# Antibody Fv design against a Rhodospirillaceae monooxygenase

This site on the antibiotic biosynthesis monooxygenase from a Rhodospirillaceae bacterium posed a mixed chemical problem. Flexible, positively charged side chains lay among exposed nonpolar ones, so a binder had to cover a greasy surface while compensating any charges it removed from water. All effects on binding described here came from structure prediction, with neither structures nor outcomes measured in a laboratory.

Target sequence: MQAAIATLTAKEGAVDDLLAVGQEMAAAVNANEPGCLSYEVFKGEEANTIVFVERYENEAATEAHRNSDHFKTIGARMGPFMAARPAVLRLSDE

Starting Fv: VH: EVQLQQSGVELVRAGSSVKMSCKASGYDVTDYEMNWVKQRPGQGLEWIGYNFDGFGYITYNEKFKGKTTLTVDKSSNTAYMQLRSLTSEDSAVYFCARSDFESPGNEFDYWGQGTTLTVSS VL: DIQMTQIPSSLSASLGDRVSISCRASQDIKNNLNWYQQKPDGTIKLLIYFADDLASGVPSRFSGSGSGTDYSLTISNLEQEDIATYFCQQAYGRSYTFGGGTKLEIK

Here is the predicted structure of the unmutated complex.
């Protein structure tokens, strides 16, 4: 099993817009990625952040997420609201 | 078979601008960040910034903000860096280098061969 | 910006030797420390990432260690092909910075 914790930092005043796009991503992932065990988005403790908590059954499922059409199309709508690159912590039970 | 092929030697006059290229092969240039690095003789390496075209975010080193513009052309799988208002201080070798925001070290895993820029008065 | 102090600036050693290069950050960089090799022809490649992970295709005689602010690159059993300049890089901050480099020569 693989997991990721991805923190995105929004531009000033844009955290709610970024969260909304993130919620669209979560909906698309949960609907279209059978190898994704859970995909949830939250507002972070730090100001202007959102946090994705993601679980995948294996490396192939993780790769399928990144290569999916919805990841690319919805991801492209995040950039206007982002202040910095995502901070990603990758986890594995192996 | 990831490769980054940079444009050739550039000789330009002070005050003009230049646009150099970094053509990616073996992967889609929009799926990864493209970094740019400056190396002047005897001064080591200096990070300029990156562009992640897939999400549409760009970050510049503050030192190069206003000096540089980073772009990507998906149809040719090529990243570009434009430098404006050139001076002799811009004479250097410039590298492109790929990174992945999901990699634990944010490391530059593949590098172009470098483009030598010479700015003449 | 996070300052990276790399020591030594140059190093001369014999084939078969073991050498170490030191890199110190001005603050804790949480192992976000990478090492690169620049060959005499100017080409650059990744050696070590995330303090101690070996990059694909890199010989095991290269190793990284350290944490917090202090990191090192060790090259065991030096070979002729190891003639190069070595750079550390932090990729923790908003702006990435490199050490000043270490030019390695084989005598």

Binder residues carry H: (heavy chain) or L: (light chain), and target residues have no prefix. Numbering is sequential along each chain.

The starting Fv was the first working design. It surrounded R85 on a target loop, paired acids with R66 and K72 in the helical region, and laid CDR-H2 aromatics against M82.

Round 1. The mutations were F to L at position H:52, Y to F at H:57 and R to E at L:94. Of the old residues, only H:Y57 in CDR-H2 had steady contacts, with M82, R85 and P86. Predicted engagement of the target was essentially unchanged, and the variant was set aside. H:F57 lay against M82, A83 and A84, H:L52 grazed R85 and P86, and L:E94 made no lasting contact. The hydroxyl at H:57 appeared dispensable.

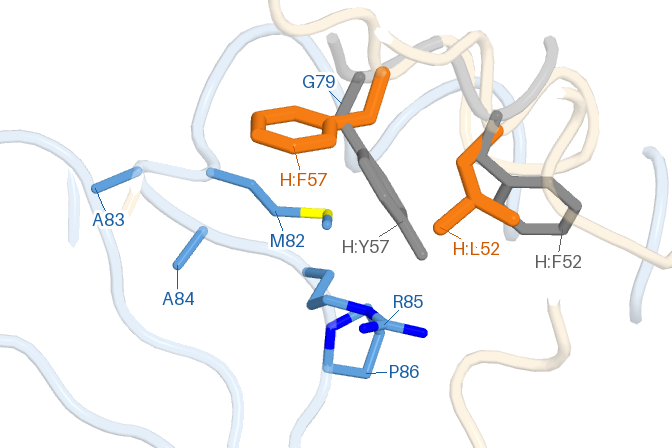
Y to F at H:57 and F to L at H:52 near M82, A84 and R85, with old side chains gray, new ones orange and target residues blue. These views use one predicted model apiece and draw its polar contacts as dashes; the description keeps to bonds found in a majority of the models.

Round 2. This round combined E to L at position H:33, G to Y at H:54 and G to R at H:56. H:E33 in CDR-H1 had formed a salt bridge with R85, while H:G54 had brushed K72, G75 and A76, and H:G56 had brushed G79. Predicted affinity was severely compromised, so the working design stayed. No reliable pose emerged. Removing the only acid paired with R85 and crowding the helix with large side chains were both plausible causes.

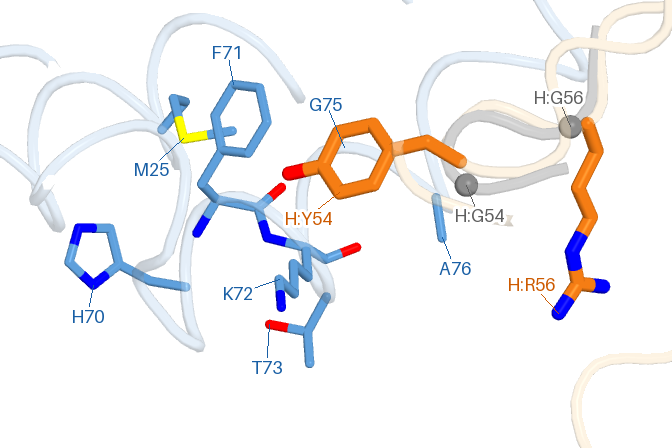
G to Y at H:54 and G to R at H:56, overlaid on the working design's pose near K72, G75 and A76.

Round 3. The variant carried E to Y at position H:33, F to E at H:101 and N to E at H:106. H:E33 and H:N106 had made polar contacts with R85, and H:F101 in CDR-H3 had covered P86 and V88. Modelled affinity was far lower than the working design's, and nothing was kept. The complex could not be placed with confidence, but a carboxylate was probably a poor substitute for a ring over proline and valine.

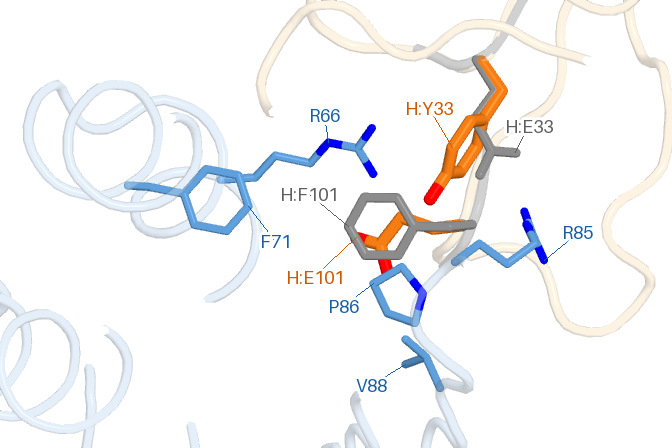
F to E at H:101 and E to Y at H:33, overlaid on the working design's pose near R85, P86 and V88.

Round 4. The mutations were E to M at position H:33, Y to T at H:50 and E to L at H:102. The glutamates had paired with R85 and R66 respectively, and H:Y50 had rested against R85. Predicted engagement waned sharply, and the variant was dropped. With no trustworthy pose, the loss of two salt bridges could only be suspected as the cause.

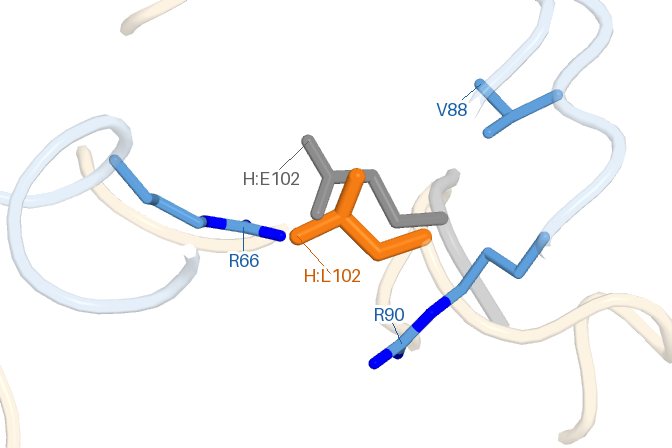
E to L at H:102, overlaid on the working design's pose near R66, V88 and R90.

Round 5. This round made F to Y at position H:55, E to D at H:102 and N to D at H:106. H:F55 had touched F71, G75 and M82 and shared a backbone hydrogen bond with G79. H:E102 had paired with R66, and H:N106 had hydrogen-bonded to R85. Computed affinity was heavily compromised, and the working design stood. The pose was too uncertain to assign blame, though a hydroxyl in a nonpolar patch or a shorter reach toward R66 might have contributed.

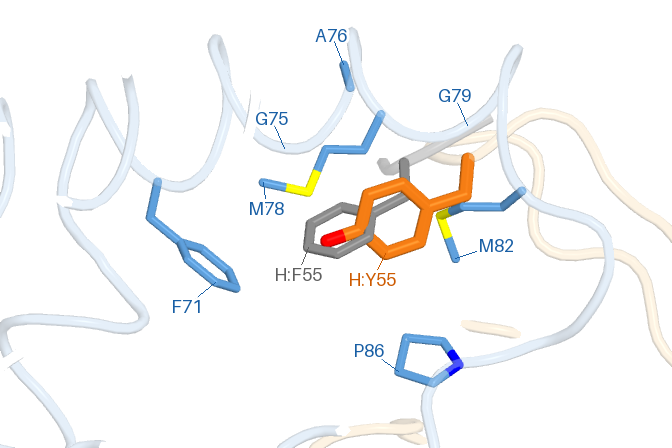
F to Y at H:55 near F71, G75, G79 and M82.

Round 6. The variant combined D to W at position H:31, E to D at H:33 and Y to Q at L:96. H:D31 had paired with K72 and hydrogen-bonded through its backbone to R66, while the other two had held R85. Expected affinity was lower than the working design's, and the variant was discarded. H:W31 spread over F71, K72, G75 and A76, and H:D33 kept the salt bridge. However, L:Q96 lost R85, and H:F55 lost F71 and its bond to G79, which may have outweighed the new packing.

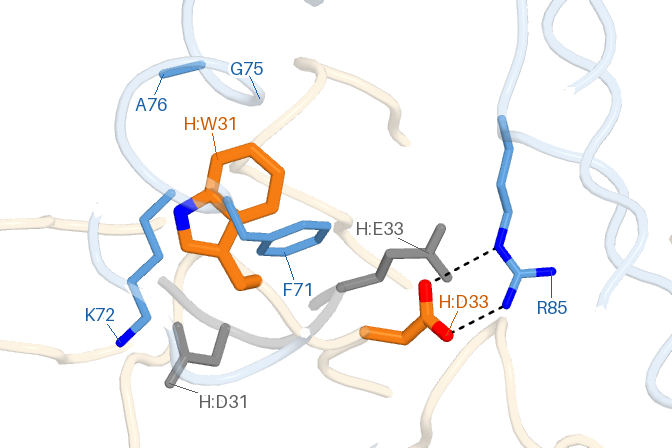
D to W at H:31 and E to D at H:33 near F71, K72 and R85.

Round 7. The mutations, all in CDR-H2, were Y to W at position H:50, F to T at H:55 and G to R at H:56. H:Y50 had flanked R85, H:F55 had covered F71, G75 and M82, and H:G56 had skimmed G79. Modelled engagement fell steeply, and none was retained. No dependable pose was found. Threonine was perhaps too small to replace the ring, or the larger residues may not have fitted.

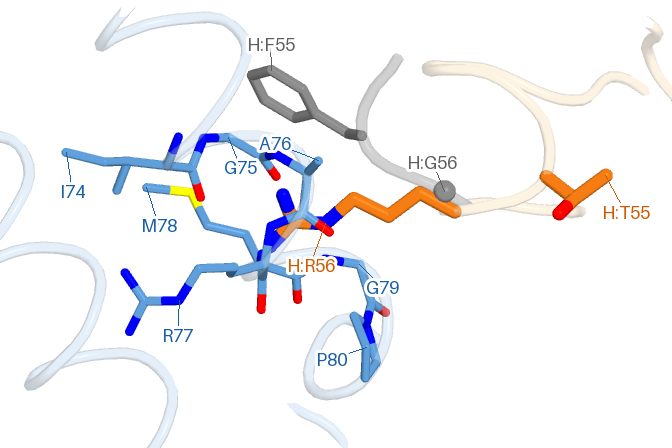
F to T at H:55 and G to R at H:56, overlaid on the working design's pose near G75, M78 and G79.

Round 8. This round paired D to L at position H:31 with Y to F at H:57. The aspartate had contacted R66 and K72, and the tyrosine M82, R85 and P86. Predicted affinity was about unaltered, so the working design remained. H:L31 kept the backbone bond to R66 and leaned on F71 and K72, while H:F57 ran along M82 to R85. H:D28 took over the K72 salt bridge, which probably made the charge at H:31 expendable.

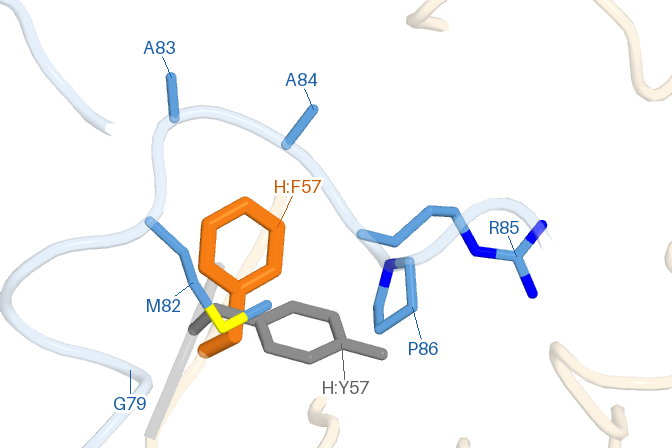
Y to F at H:57 beside M82, A83, A84 and R85.

Round 9. The variant had Y to H at position H:57, D to N at H:100 and Y to N at L:96. H:Y57 had covered M82, R85 and P86, H:D100 had paired with R66, and L:Y96 had hydrogen-bonded to R85. Computed affinity was far below the working design's, and the variant was dropped. H:H57 touched M82 and A84, H:N100 lost R66, and L:N96 scarcely reached R85, which also lost its bond to H:N106. Loosening both arginines at once was the likely cost.

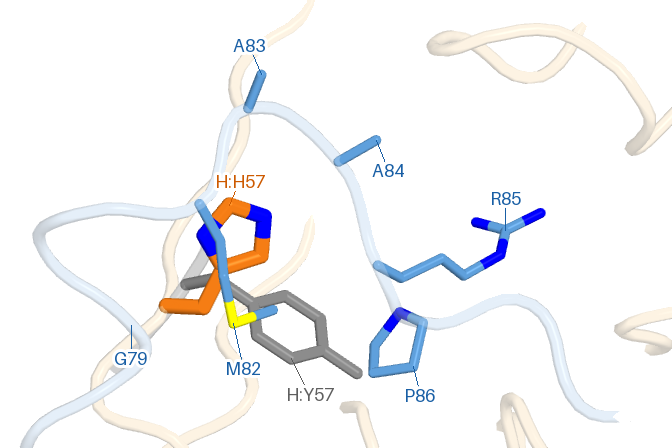
Y to H at H:57 near M82, A84, R85 and P86.

Round 10. The mutations were D to L at position H:31, G to V at H:54 and Y to F at H:57. H:D31 had contacted R66 and K72, H:G54 had skimmed K72, G75 and A76, and H:Y57 had covered M82, R85 and P86. Predicted engagement intensified, and this became the working design. H:V54 pressed against K72, H:L31 touched R66, N67, F71 and K72, and H:F57 followed M82 to R85. Only the valine distinguished this variant from round 8, so it accounted for the gain in this background, probably by filling space beside the lysine's hydrocarbon stem.

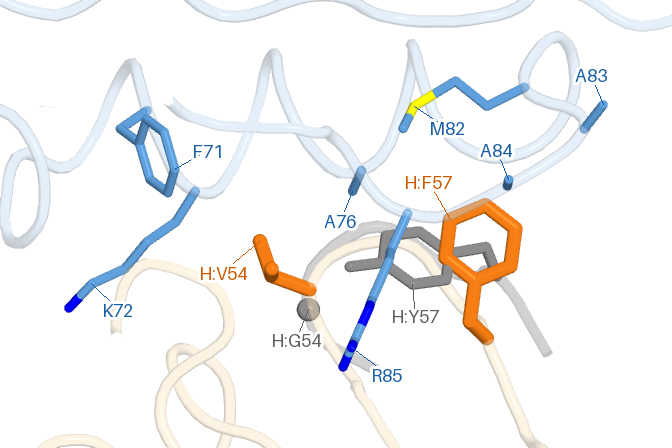
Y to F at H:57 and G to V at H:54 near K72, M82 and R85.

Round 11. This round made Y to W at position H:32 and Y to L at H:50. H:Y32 had rested on R66, and H:Y50 had only lightly touched R85. Modelled affinity was badly compromised, and both tyrosines stayed. Each new residue merely grazed its arginine, while H:L31 lost packing with R66, H:F52 with R85 and H:F57 with M82. One or both tyrosines may have supported the neighbouring loops.

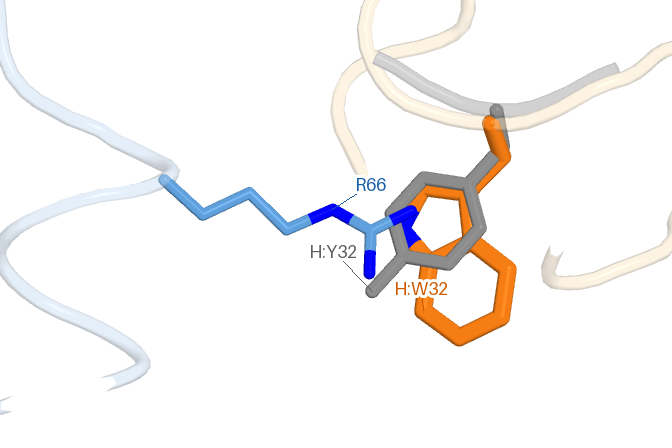
Y to W at H:32 beside R66.

Round 12. The variant carried V to A at position H:54 and D to E at H:100, where the old residues had contacted K72 and R66 respectively. Expected affinity was lower than the working design's, and neither was kept. H:A54 made only glancing contact with the helix. H:E100 bridged R66 and R90 and gained a backbone hydrogen bond to R85, but H:L31 lost its bond to R66, and H:K74 approached the like-charged K72. The added polar contacts apparently did not repay these disturbances.

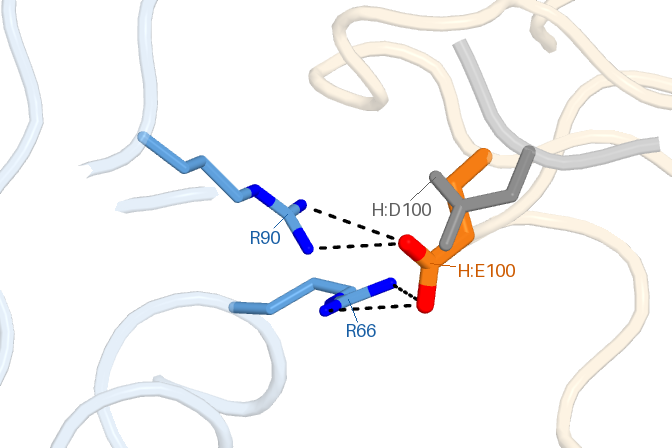
D to E at H:100 near R66 and R90.

Round 13. The mutations were E to Y at position H:33, D to K at H:100 and F to R at H:101. The acids had paired with R85 and R66, and H:F101 had covered R66, P86 and V88. Predicted engagement waned drastically, leaving the working design in place. No credible pose resulted. Repulsion was a likely cause, since two acids had gone and two cations now faced an arginine-rich surface.

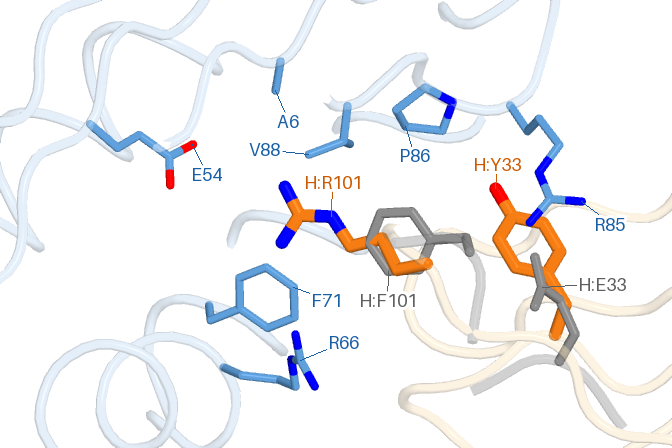
F to R at H:101 and E to Y at H:33 near R66, R85, P86 and V88.

Round 14. This round paired E to D at position H:33 with E to A at H:102. H:E33 had bridged to R85, while H:E102 had bridged to R66 and R90 and touched V88. Computed affinity was compromised, and the variant was set aside. H:D33 still paired with R85 and H:A102 still touched V88, so the missing bridges to R66 and R90 were the likeliest cause, although the shorter acid at H:33 could not be excluded.

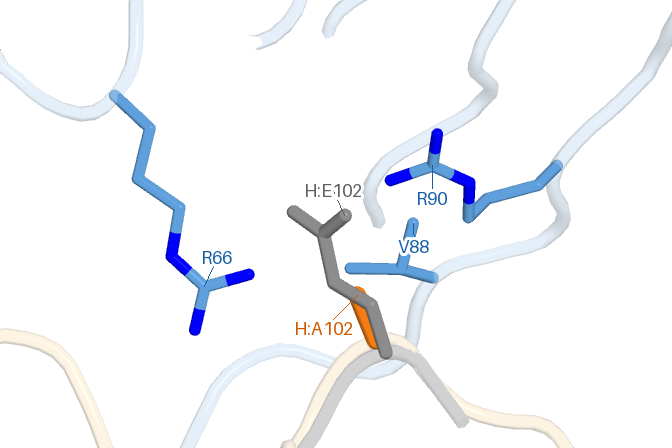
E to A at H:102 near R66, V88 and R90.

Round 15. The variant combined E to L at position H:33, D to L at H:53 and D to S at L:52. Only H:E33 had held a steady contact, its salt bridge with R85. Modelled affinity was lower than the working design's, and nothing was carried forward. H:L33 hardly met R85, and the other two made no lasting contact. Leaving R85 without an acid partner probably hurt, as might the overall loss of negative charge.

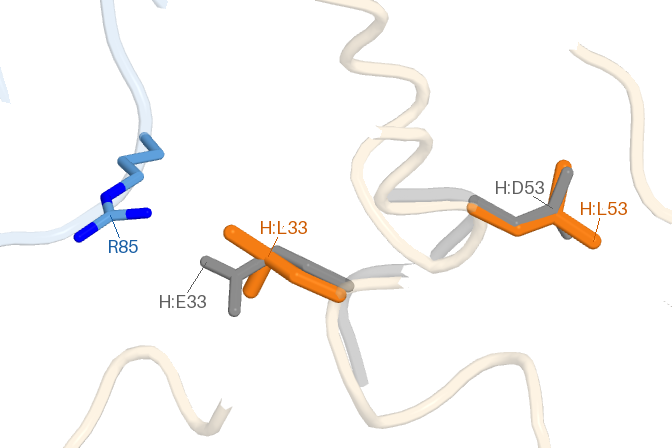
E to L at H:33 and D to L at H:53, shown with R85.

Round 16. The mutations, both in CDR-H3, were F to Y at position H:101 and N to D at H:106. H:F101 had covered R66, P86 and V88, and H:N106 had hydrogen-bonded to R85. Predicted engagement intensified, and both entered the working design. H:Y101 lay against R85, P86 and V88, and H:D106 formed a salt bridge with R85, which lost its bond to L:Y96. The new ion pair plausibly helped, though neither mutation was tested alone. The result also suggested that H:D106 had not been the main problem in round 5.

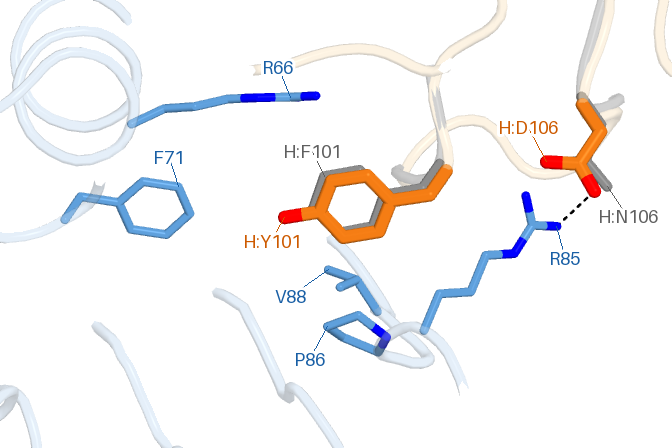
F to Y at H:101 and N to D at H:106 near R85, P86 and V88.

Round 17. This round made E to F at position H:33, Y to D at L:92 and R to E at L:94. H:E33 had paired with R85, while the two CDR-L3 residues had lacked steady contacts. Predicted affinity improved, and all three were kept. H:F33 packed against R85, which gained hydrogen bonds from H:Y50 and L:Y96. With H:D106 now supplying the countercharge, H:33 was probably free to offer a ring. The new light-chain acids made no steady contact but may have added long-range attraction, so the credit could not be divided.

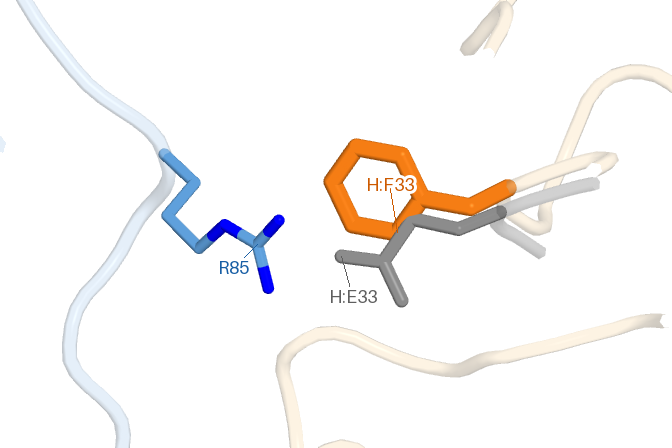
E to F at H:33 beside R85.

The round 17 design was the best overall, with a confidently modelled interface and far better predicted binding than the start. It carried H:L31, H:F33, H:V54, H:F57, H:Y101, H:D106, L:D92 and L:E94.

Final Fv: VH: EVQLQQSGVELVRAGSSVKMSCKASGYDVTLYFMNWVKQRPGQGLEWIGYNFDVFGFITYNEKFKGKTTLTVDKSSNTAYMQLRSLTSEDSAVYFCARSDYESPGDEFDYWGQGTTLTVSS VL: DIQMTQIPSSLSASLGDRVSISCRASQDIKNNLNWYQQKPDGTIKLLIYFADDLASGVPSRFSGSGSGTDYSLTISNLEQEDIATYFCQQADGESYTFGGGTKLEIK

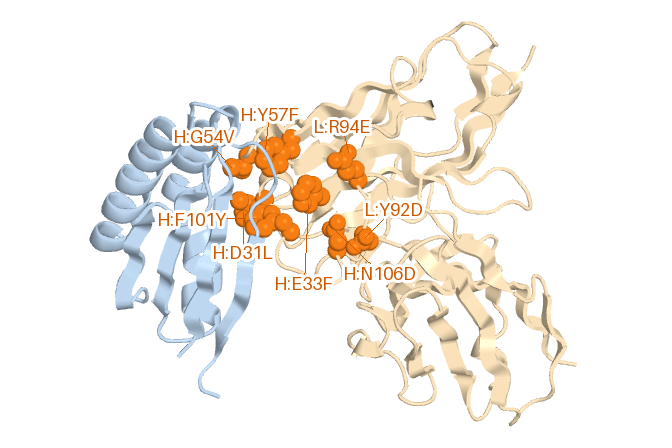
The whole final complex, with the target pale blue, the binder pale orange and side chains that differ from the start as orange spheres.

The predictions favored a binder that gave each positive charge at the site an acid partner: H:D106 for R85, H:D100 and H:E102 for R66, H:E102 also for R90, and H:D28 for K72. Around the arginines they favored aromatics, with H:F33, H:Y50, H:Y101 and L:Y96 enclosing R85 and H:Y32 against R66. The nonpolar surface suited valine at H:54, accompanied by leucine at H:31, phenyl rings at H:55 and H:57 around M82, and an aromatic at H:101 over P86 and V88.

Because mutations came in groups, the warnings were less certain. The predictions disfavored variants that left R85 without an acid, removed the charge at H:100 or H:102, put cations into the contacting loops, or replaced H:Y32, H:Y50, H:F55 or L:Y96.